# Designing a minibinder for the DnaJ J domain

The target is the J domain of chaperone protein DnaJ from Lactobacillus delbrueckii subsp. bulgaricus.

Target sequence: DYYDVLGVSRDASDAEISKAYRKLAKKYHPDLNHEAGAEEKYKEVNEAYEVLHDPQKRQQYDQFG

Starting binder sequence: SRELMKEAKEILKEFIRFLLESDPDAEERERVLKRDKRKIRRLARKYSGKGSEEAKRYFSLLLNDMDIVKDLAEEGDKEALRKFLRN

The two are predicted to dock like this:
């Protein structure tokens, strides 16, 4: 669940989604974090954000899931 | 299209250099951030004719990186900014 990936509620505002994304992206960014698994987490975080920050994609995700 | 992606990456790098060398206050950081993001968005629109998902994702990630480096500058984490610049 993309909301779980970002650690936000399904009712999260665009601002809350953006803030959560930046925190996680910074934590797992491959230029900043070389630990095993960081790259996979970074990809998951970016995938979730790509859908949830776009109003049209978010609406489709909420409807079809 | 590789030219547009390289140009966008250079905009990010120049923004990082600006943050490191000028140590701007919050108002100036936000103003330059918005200006440079508009430049990247403009480049992304020029590319749209091919419809490549990889390229669209690349521009989107650069815009997200702009926000990340701005946050790092606000936190005073210059070492993280230098790491970003090296890659």
């Amino acid at each position: 669940d993309y909301y779980d990936v970002l650690g936000v509620s399904r009712d999260a505002s665009d601002a809350e989604i953006s803030k959560a994304y930046r925190k996680l992206a910074k934590k797992y960014h491959p230029d900043l974090n070389h630990e095993a698994g960081a790259e996979e987490k970074y990809k998951e975080v970016n995938e979730a954000y790509e859908v949830l920050h776009d109003p049209q994609k978010r609406q489709q995700y909420d409807q079809f899931g | 299209s590789r030219e547009l992606m390289k140009e966008a990456k250079e905009i990010l790098k120049e923004f990082i250099r600006f943050l490191l060398e000028s140590d701007p206050d919050a108002e100036e950081r936000e103003r330059v951030l918005k200006r440079d993001k508009r430049k990247i968005r403009r480049l992304a629109r020029k590319y749209s004719g091919k419809g490549s998902e990889e390229a669209k994702r690349y521009f989107s990630l650069l815009l997200n990186d702009m926000d990340i480096v701005k946050d790092l500058a606000e936190e005073g984490d210059k070492e993280a900014l230098r790491k970003f610049l090296r890659n």

All structures and all effects of sequence changes described here are computed predictions, not measurements.

## Trial 1

With asparagine in place of the binder's Phe84, how does binding compare with that of the parent sequence, meaning the best design so far?

The variant is predicted to bind more weakly. Phe84, on helix 4, rests against His29 and Leu32 in a target loop, and with asparagine the binder cannot be placed reliably. A small polar amide is probably a poor substitute for that nonpolar surface. The swap is dropped.

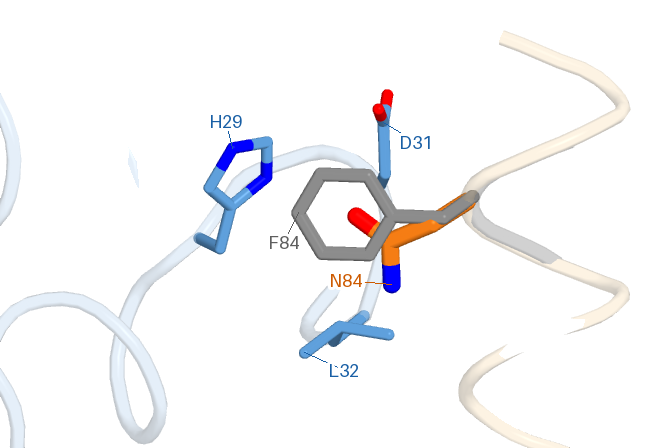
Asparagine (orange) in place of Phe84 (gray), overlaid on the parent's pose, with target His29, Asp31 and Leu32 in blue. Only one of the repeated predictions is pictured each time, with dashes for its possible hydrogen bonds; the text goes by what most predictions agree on, which may be fewer bonds.

## Trial 2

Is aspartate in place of the binder's Glu14 affinity-enhancing, affinity-reducing or neutral?

It is predicted to be about neutral. Neither residue at this helix 1 position makes a lasting contact with the target, so shortening the side chain while keeping its charge plausibly matters little. The parent sequence stays as it is.

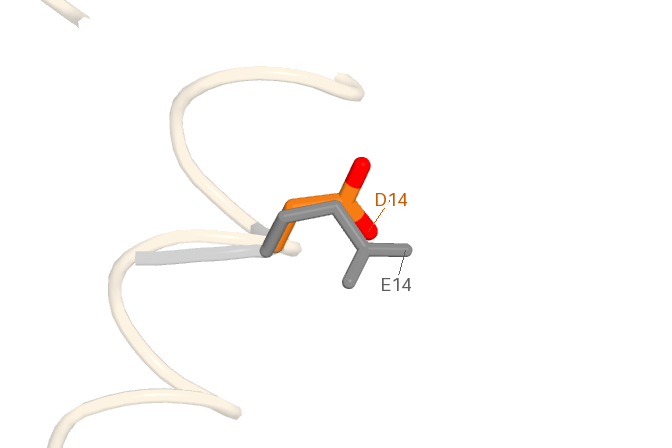
Aspartate in place of Glu14, with no target residue near enough to show.

## Trial 3

Can isoleucine in place of Asp65, tyrosine in place of Phe84 and arginine in place of Asn87 be regarded as beneficial for the binder?

No, together they are predicted to be detrimental and are discarded. In the parent, Asp65 hydrogen-bonds to target His29, Phe84 covers target His29 and Leu32, and Asn87 lies against target Asp31. The variant has no dependable bound arrangement. All three swaps disturb contacts with the same loop, so none can be blamed alone.

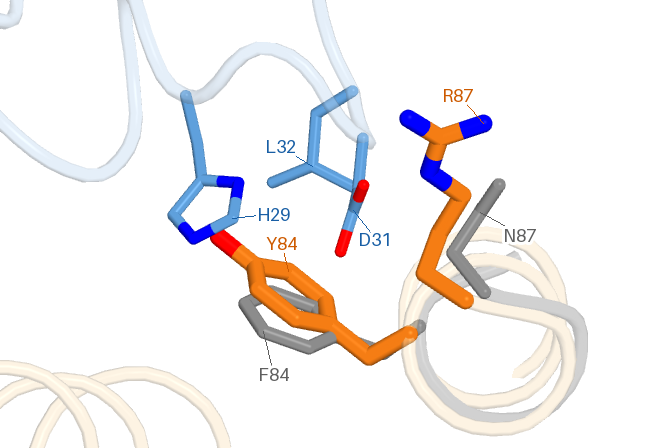
Tyrosine in place of Phe84 and arginine in place of Asn87, overlaid on the parent's pose beside target His29, Asp31 and Leu32.

## Trial 4

Would aspartate in place of Phe84 leave the binder holding the target any differently from the parent sequence?

Yes, it is expected to bind more weakly, so Phe84 stays. The ring's contacts with target His29 and Leu32 give way to an uncertain placement. As with asparagine, lost nonpolar surface is a likely cause, and a negative charge near target Asp31 may also be unwelcome.

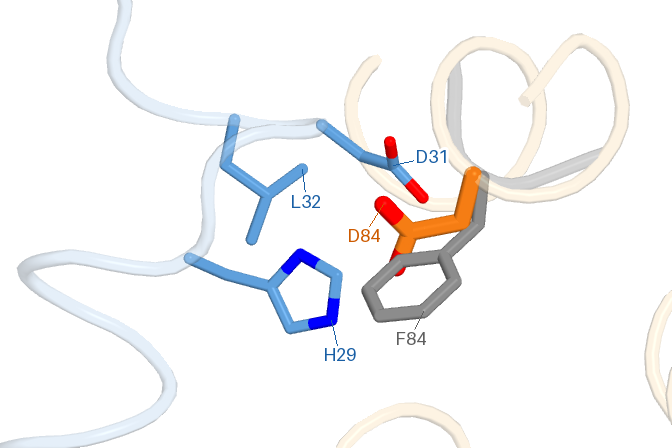
Aspartate in place of Phe84, overlaid on the parent's pose beside target His29, Asp31 and Leu32.

## Trial 5

How does a binder with tyrosine in place of Leu61, arginine in place of Ile68 and methionine in place of Ala80 compare with the parent sequence?

Its predicted binding is weaker, and it is set aside. In the parent, Leu61 grazes target Tyr42 and Asn46, Ile68 sits against target Ala25 and Lys26, and Ala80 just reaches target Leu32. The variant does not dock convincingly. Arginine near the target's Lys26 could be repelled, but the other two swaps add bulk and may share the blame.

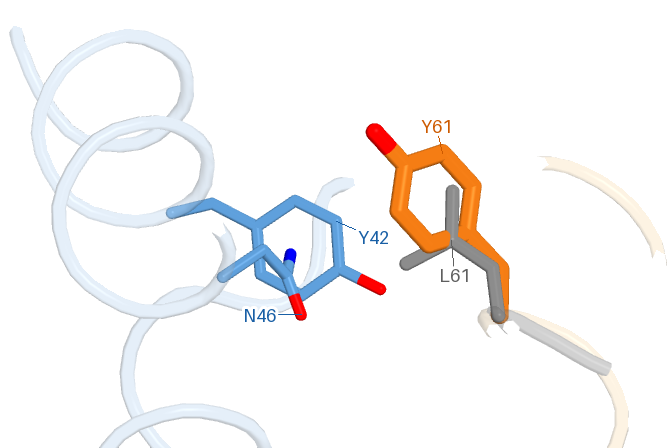
Tyrosine in place of Leu61, overlaid on the parent's pose beside target Tyr42 and Asn46.

## Trial 6

Do histidine in place of Asp71, serine in place of Leu72 and glutamine in place of Glu75 enhance the binder's affinity, reduce it or leave it unchanged?

They reduce predicted affinity and are not kept. On helix 3, Asp71 and Glu75 form salt bridges with target Arg22 and Lys26 respectively, while Leu72 leans on that lysine. No trustworthy pose emerges for the variant, plausibly because it gives up both acids and a nonpolar contact at this positive patch.

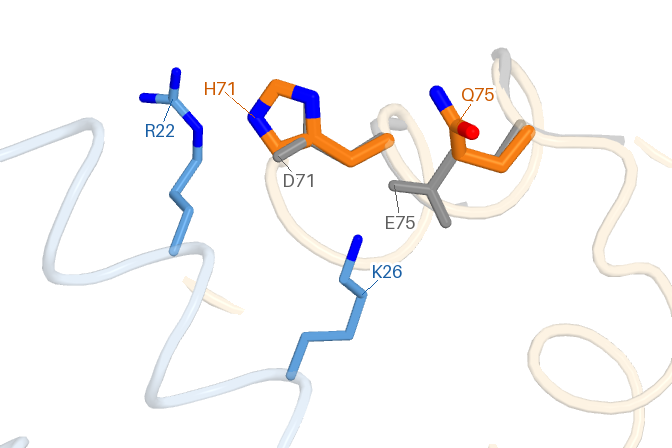
Histidine in place of Asp71 and glutamine in place of Glu75, overlaid on the parent's pose beside target Arg22 and Lys26.

## Trial 7

Can the binder benefit from leucine in place of Asp65, tryptophan in place of Asp67 and tryptophan in place of Glu75?

No, the set is computed to be detrimental and is dropped. Asp65 hydrogen-bonds to target His29, Asp67 brushes target Arg22, and Glu75 pairs with target Lys26. The variant's position is unresolved. Trading these acids for hydrophobic groups probably suits the basic surface poorly, though no swap is isolated.

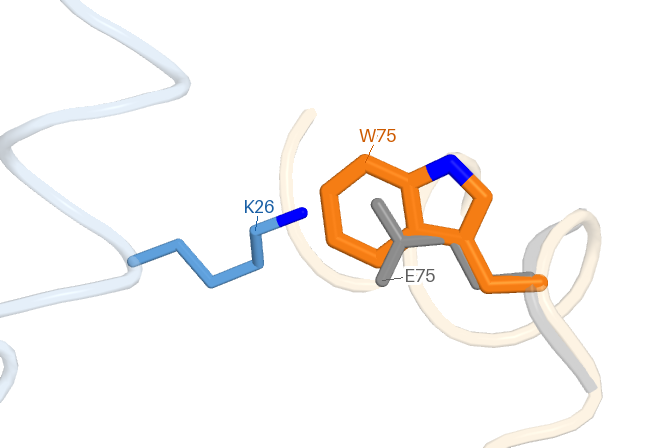
Tryptophan in place of Glu75, overlaid on the parent's pose beside target Lys26.

## Trial 8

Would methionine in place of the binder's Leu72 make any difference to binding?

Yes, predicted binding is stronger. Like leucine, methionine lies against target Lys26. The new contacts appear elsewhere: binder Lys9 forms a salt bridge with target Asp31, and binder Ile68 and Asp71 settle against target Arg22. A flexible, unbranched side chain may let the surfaces fit more closely. Met72 enters the parent sequence.

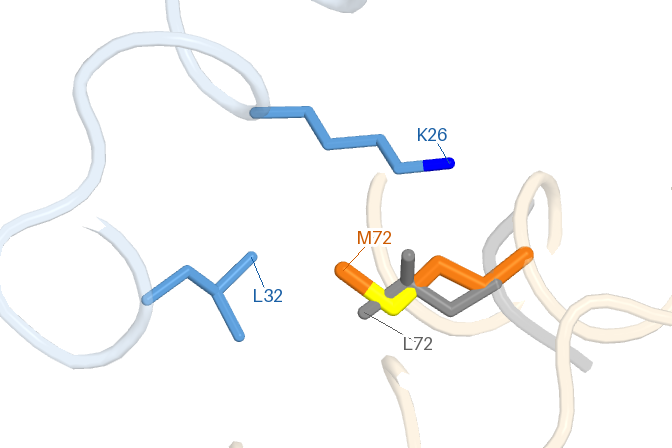
Methionine in place of Leu72, with target Lys26 and Leu32.

## Trial 9

How does a binder with tryptophan in place of Ala80 compare with the parent sequence?

It is predicted to bind far more weakly. Ala80, on helix 4, only skims target Lys26 and Leu32, and the variant cannot be positioned with confidence. The large indole may be hard to accommodate, since a light contact need not mean spare room. Ala80 stays.

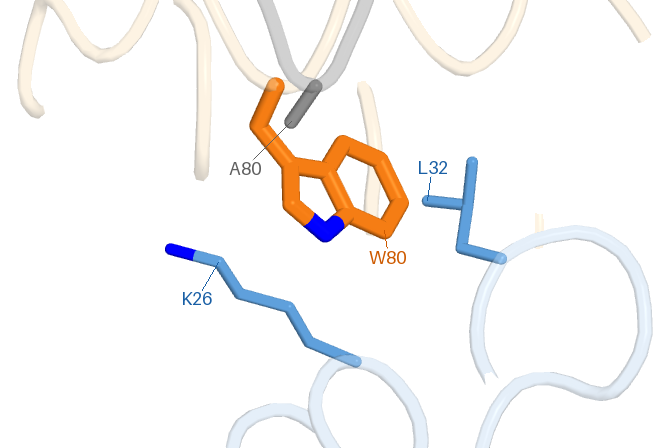
Tryptophan in place of Ala80, with target Lys26 and Leu32.

## Trial 10

Is glycine in place of the binder's Asp77 affinity-enhancing, affinity-reducing or neutral?

It is strongly affinity-reducing in the prediction. Asp77 reaches from a binder loop to form a salt bridge with target Lys26, and no reliable complex is found without it. Glycine removes the charge and may also loosen the loop, either of which could explain the loss. Asp77 is retained.

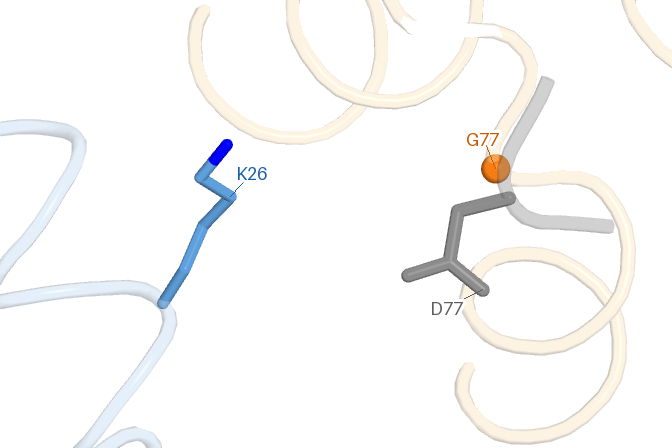
Glycine in place of Asp77, with target Lys26.

## Trial 11

Can tyrosine in place of Leu61, tyrosine in place of Asn64 and tryptophan in place of Ala80 be counted as beneficial for the binder?

No, they are predicted to be detrimental and are dropped. Tyr61 keeps leucine's contact with target Asn46 and adds target Tyr42. Tyr64 lies against target Tyr21 and Tyr49 but lacks asparagine's hydrogen bond to the former. Trp80 presses on target Lys26 and Leu32, which alanine only skims.

Binder Asp65 gains a hydrogen bond to target Tyr42, but target Lys26 loses its contact with binder Ile68 and its salt bridge with binder Glu75. The setback is smaller than with Trp80 alone, so the tyrosines together may partly compensate.

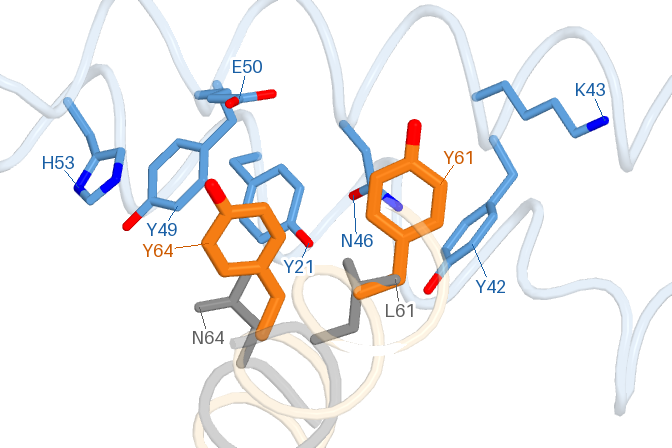
Tyrosines in place of Asn64 and Leu61, with target residues including Tyr21, Tyr42, Asn46 and Tyr49.

## Trial 12

Would phenylalanine in place of Ile68, threonine in place of Phe84 and histidine in place of Asn87 alter the binder's hold on the target?

Yes, modelled binding is much weaker, so the parent stands. Ile68 nestles against target Arg22, Ala25 and Lys26, Phe84 covers target His29 and Leu32, and Asn87 hydrogen-bonds to the backbone of target Asp31. The variant's placement is uncertain. Crowding at position 68 and lost nonpolar surface at 84 are plausible causes that this trial cannot separate.

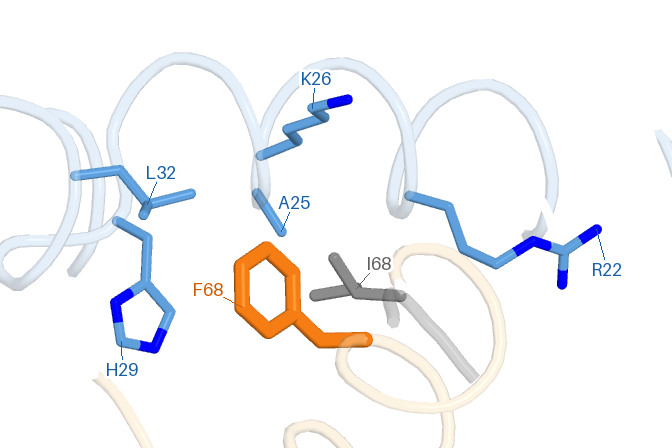
Phenylalanine in place of Ile68, with target Arg22, Ala25, Lys26, His29 and Leu32.

## Trial 13

How does a binder with methionine in place of Phe84 compare with the parent sequence?

It is predicted to bind more tightly. Met84 preserves the contacts with target His29 and Leu32 and adds target Asp31, although binder Asn87 loses its hydrogen bond to that residue's backbone. Unlike asparagine or aspartate, methionine remains nonpolar, and it may follow the loop's contour better than a rigid ring. Met84 is carried forward.

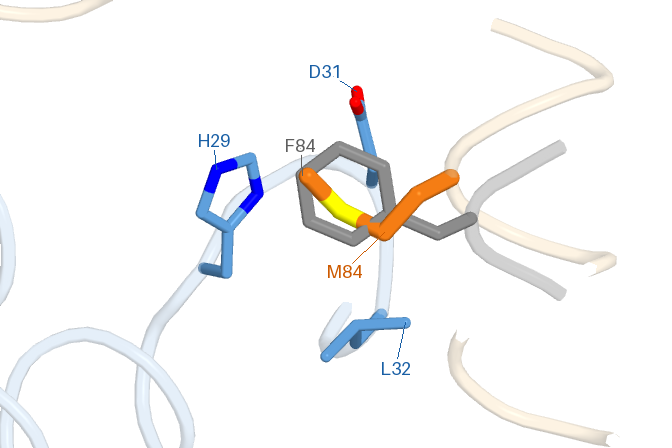
Methionine in place of Phe84, with target His29, Asp31 and Leu32.

## Trial 14

Does tryptophan in place of the binder's Ile68 count as affinity-enhancing, affinity-reducing or neutral?

It sharply reduces predicted affinity, and Ile68 stays. Tryptophan keeps the contacts with target Arg22, Ala25 and Lys26 and extends to target Tyr21 and His29. Around it, binder Asn64 trades its hydrogen bond to target Tyr21 for bonds to target Asn46 and Glu50. Binder Asp65 gains a hydrogen bond to target Tyr42 but stops resting on target His29, and binder Glu75 loses its salt bridge to target Lys26. The bulky ring appears to displace its neighbors.

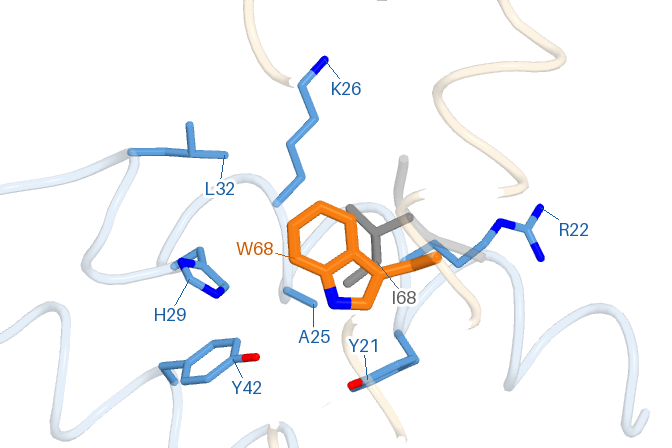
Tryptophan in place of Ile68, with target residues including Tyr21, Arg22, Ala25, Lys26 and His29.

## Trial 15

Can lysine in place of the binder's Ala80 be regarded as beneficial for engaging the target?

No, it is predicted to be highly detrimental and is rejected. Lysine meets target Leu32 more fully than alanine does, and binder Asn64 and Asp65 gain hydrogen bonds to target Asn46 and Tyr42. However, binder Asp77 loses its salt bridge to target Lys26, and binder Ile68 leaves target Arg22. As with tryptophan, size may be the problem, perhaps compounded by positive charge near the target's lysine.

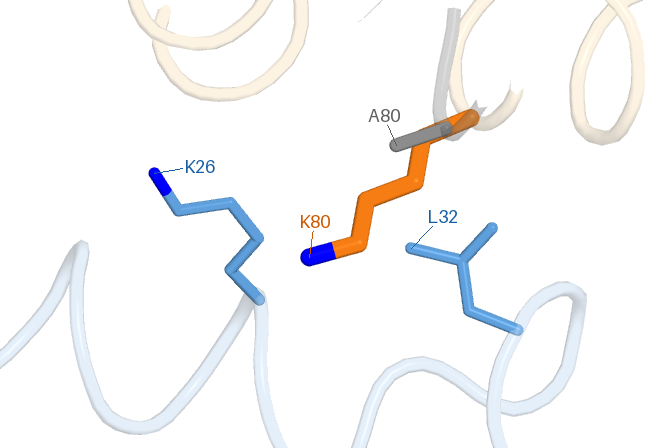
Lysine in place of Ala80, with target Lys26 and Leu32.

## Trial 16

Would a binder with leucine in place of Ser52, aspartate in place of Asn64 and alanine in place of Val69 bind any differently?

Yes, it is expected to bind far more weakly and is not kept. Positions 52 and 69 have no consistent target contact before or after. Asp64 keeps asparagine's hydrogen bond to target Tyr21 but loses touch with target Tyr49. Binder Leu61 and Met84 leave target Asn46 and Asp31 respectively, while binder Met72 and Ala80 settle onto target Leu32. These modest shifts do not clearly explain so large a loss.

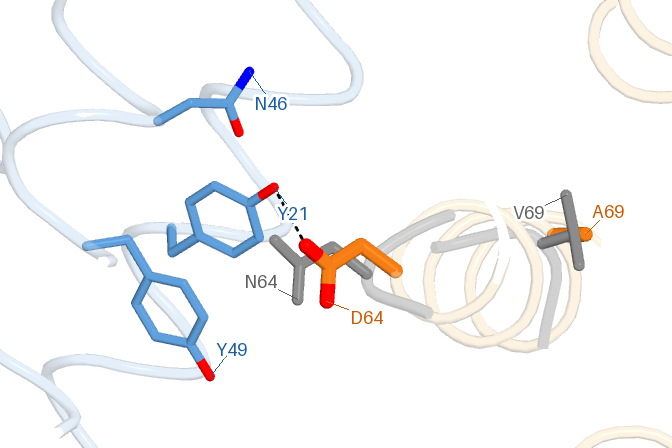
Aspartate in place of Asn64 and alanine in place of Val69, with target Tyr21, Asn46 and Tyr49.

## Trial 17

How does a binder with leucine in place of Asp67, valine in place of Ile68 and phenylalanine in place of Asp71 compare with the parent sequence?

Its computed binding is weaker, so the parent remains. Leu67 lies on target Tyr21 and Tyr49, whereas aspartate only brushes target Arg22. Phe71 meets target Tyr21 and Arg22 but forfeits the salt bridge, and Val68 makes only glancing contacts where isoleucine fits against target Arg22, Ala25 and Lys26. Binder Asn64 also shifts its hydrogen bond from target Tyr21 to target Asn46. The added nonpolar contacts apparently do not repay the losses.

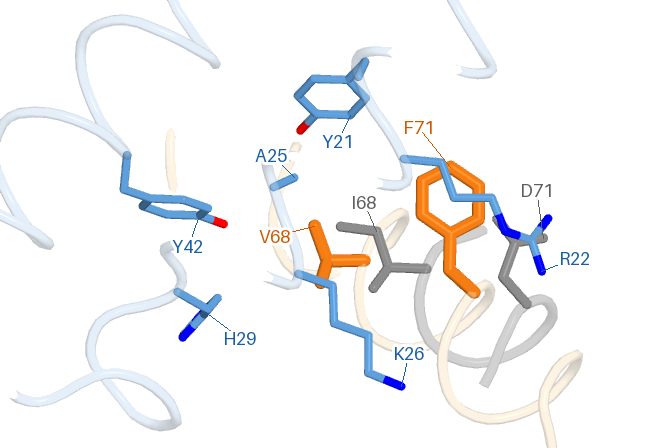
Valine in place of Ile68 and phenylalanine in place of Asp71, with target residues including Tyr21, Arg22, Ala25 and Lys26.

## Trial 18

Is a binder with methionine in place of Arg57, isoleucine in place of Met72 and methionine in place of Glu75 higher, lower or unchanged in affinity?

Its predicted affinity is much lower, and the swaps are discarded. Position 57 loses a faint contact with target Lys43. Ile72 still rests on target Lys26, but Met75 merely grazes that lysine where glutamate forms a salt bridge. Binder Ile68 and Met84 also leave target Arg22 and Asp31 respectively. The missing charge pair is a reasonable suspect, although it is not tested alone.

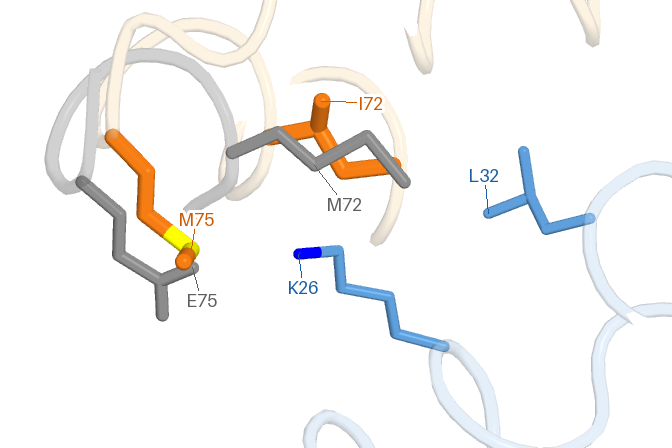
Isoleucine in place of Met72 and methionine in place of Glu75, with target Lys26 and Leu32.

## Trial 19

Can leucine in place of Met5, arginine in place of Lys6 and arginine in place of Lys70 be regarded as beneficial for the binder?

Yes, together they are predicted to be beneficial, and all are kept. Positions 5 and 6, on helix 1, make no persistent target contact in either form. Lys70 makes none either, while Arg70 comes close to target Arg22, a normally unfavorable meeting of like charges. The contacts do not explain the gain, and no single swap can be credited.

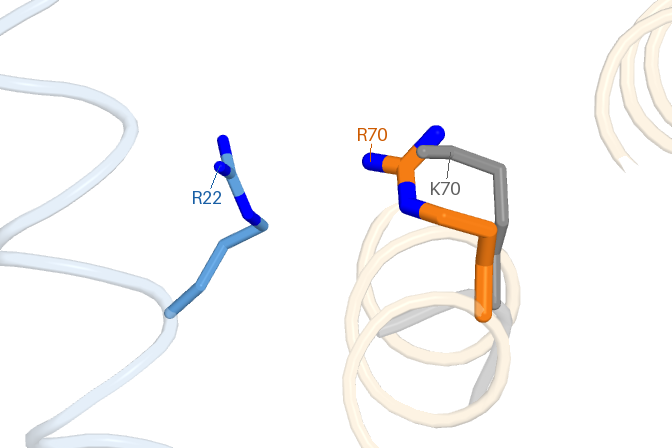
Arginine in place of Lys70, with target Arg22.

## What this target wants from a binder

The best design comes from trial 19 and carries Leu5, Arg6, Arg70, Met72 and Met84. It is predicted to bind far better than the starting design, with a confidently modelled interface.

Final binder sequence: SRELLREAKEILKEFIRFLLESDPDAEERERVLKRDKRKIRRLARKYSGKGSEEAKRYFSLLLNDMDIVRDMAEEGDKEALRKMLRN

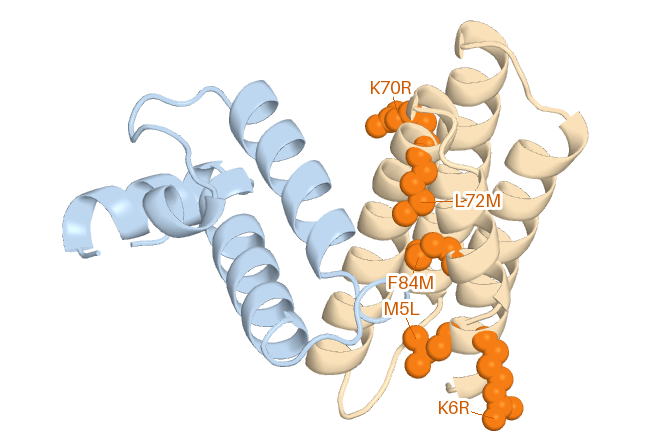
The whole final complex, with the target pale blue, the binder pale orange and side chains that differ from the start as orange spheres.

The predictions favor acidic side chains facing the target's basic helix: binder Asp71 for target Arg22, and binder Glu75 and Asp77 for target Lys26. The evidence is most direct for Asp77, the only one changed alone. Beside these charges they favor medium-sized nonpolar residues, with isoleucine at binder position 68 and methionine at 72.

At the target loop bearing His29, Asp31 and Leu32, they favor a flexible nonpolar methionine at binder position 84 and a small alanine at 80. The best design also keeps the hydrogen bonds from binder Asn64 to target Tyr21 and from binder Asp65 to target His29.

The predictions disfavor short polar residues at binder position 84, large side chains at 68 or 80, and removal of the interface acids. Extra contacts alone are a poor guide: several variants gain hydrogen bonds to target Tyr42 or Asn46 while giving up contacts at target Arg22 or Lys26, and each is predicted to bind more weakly.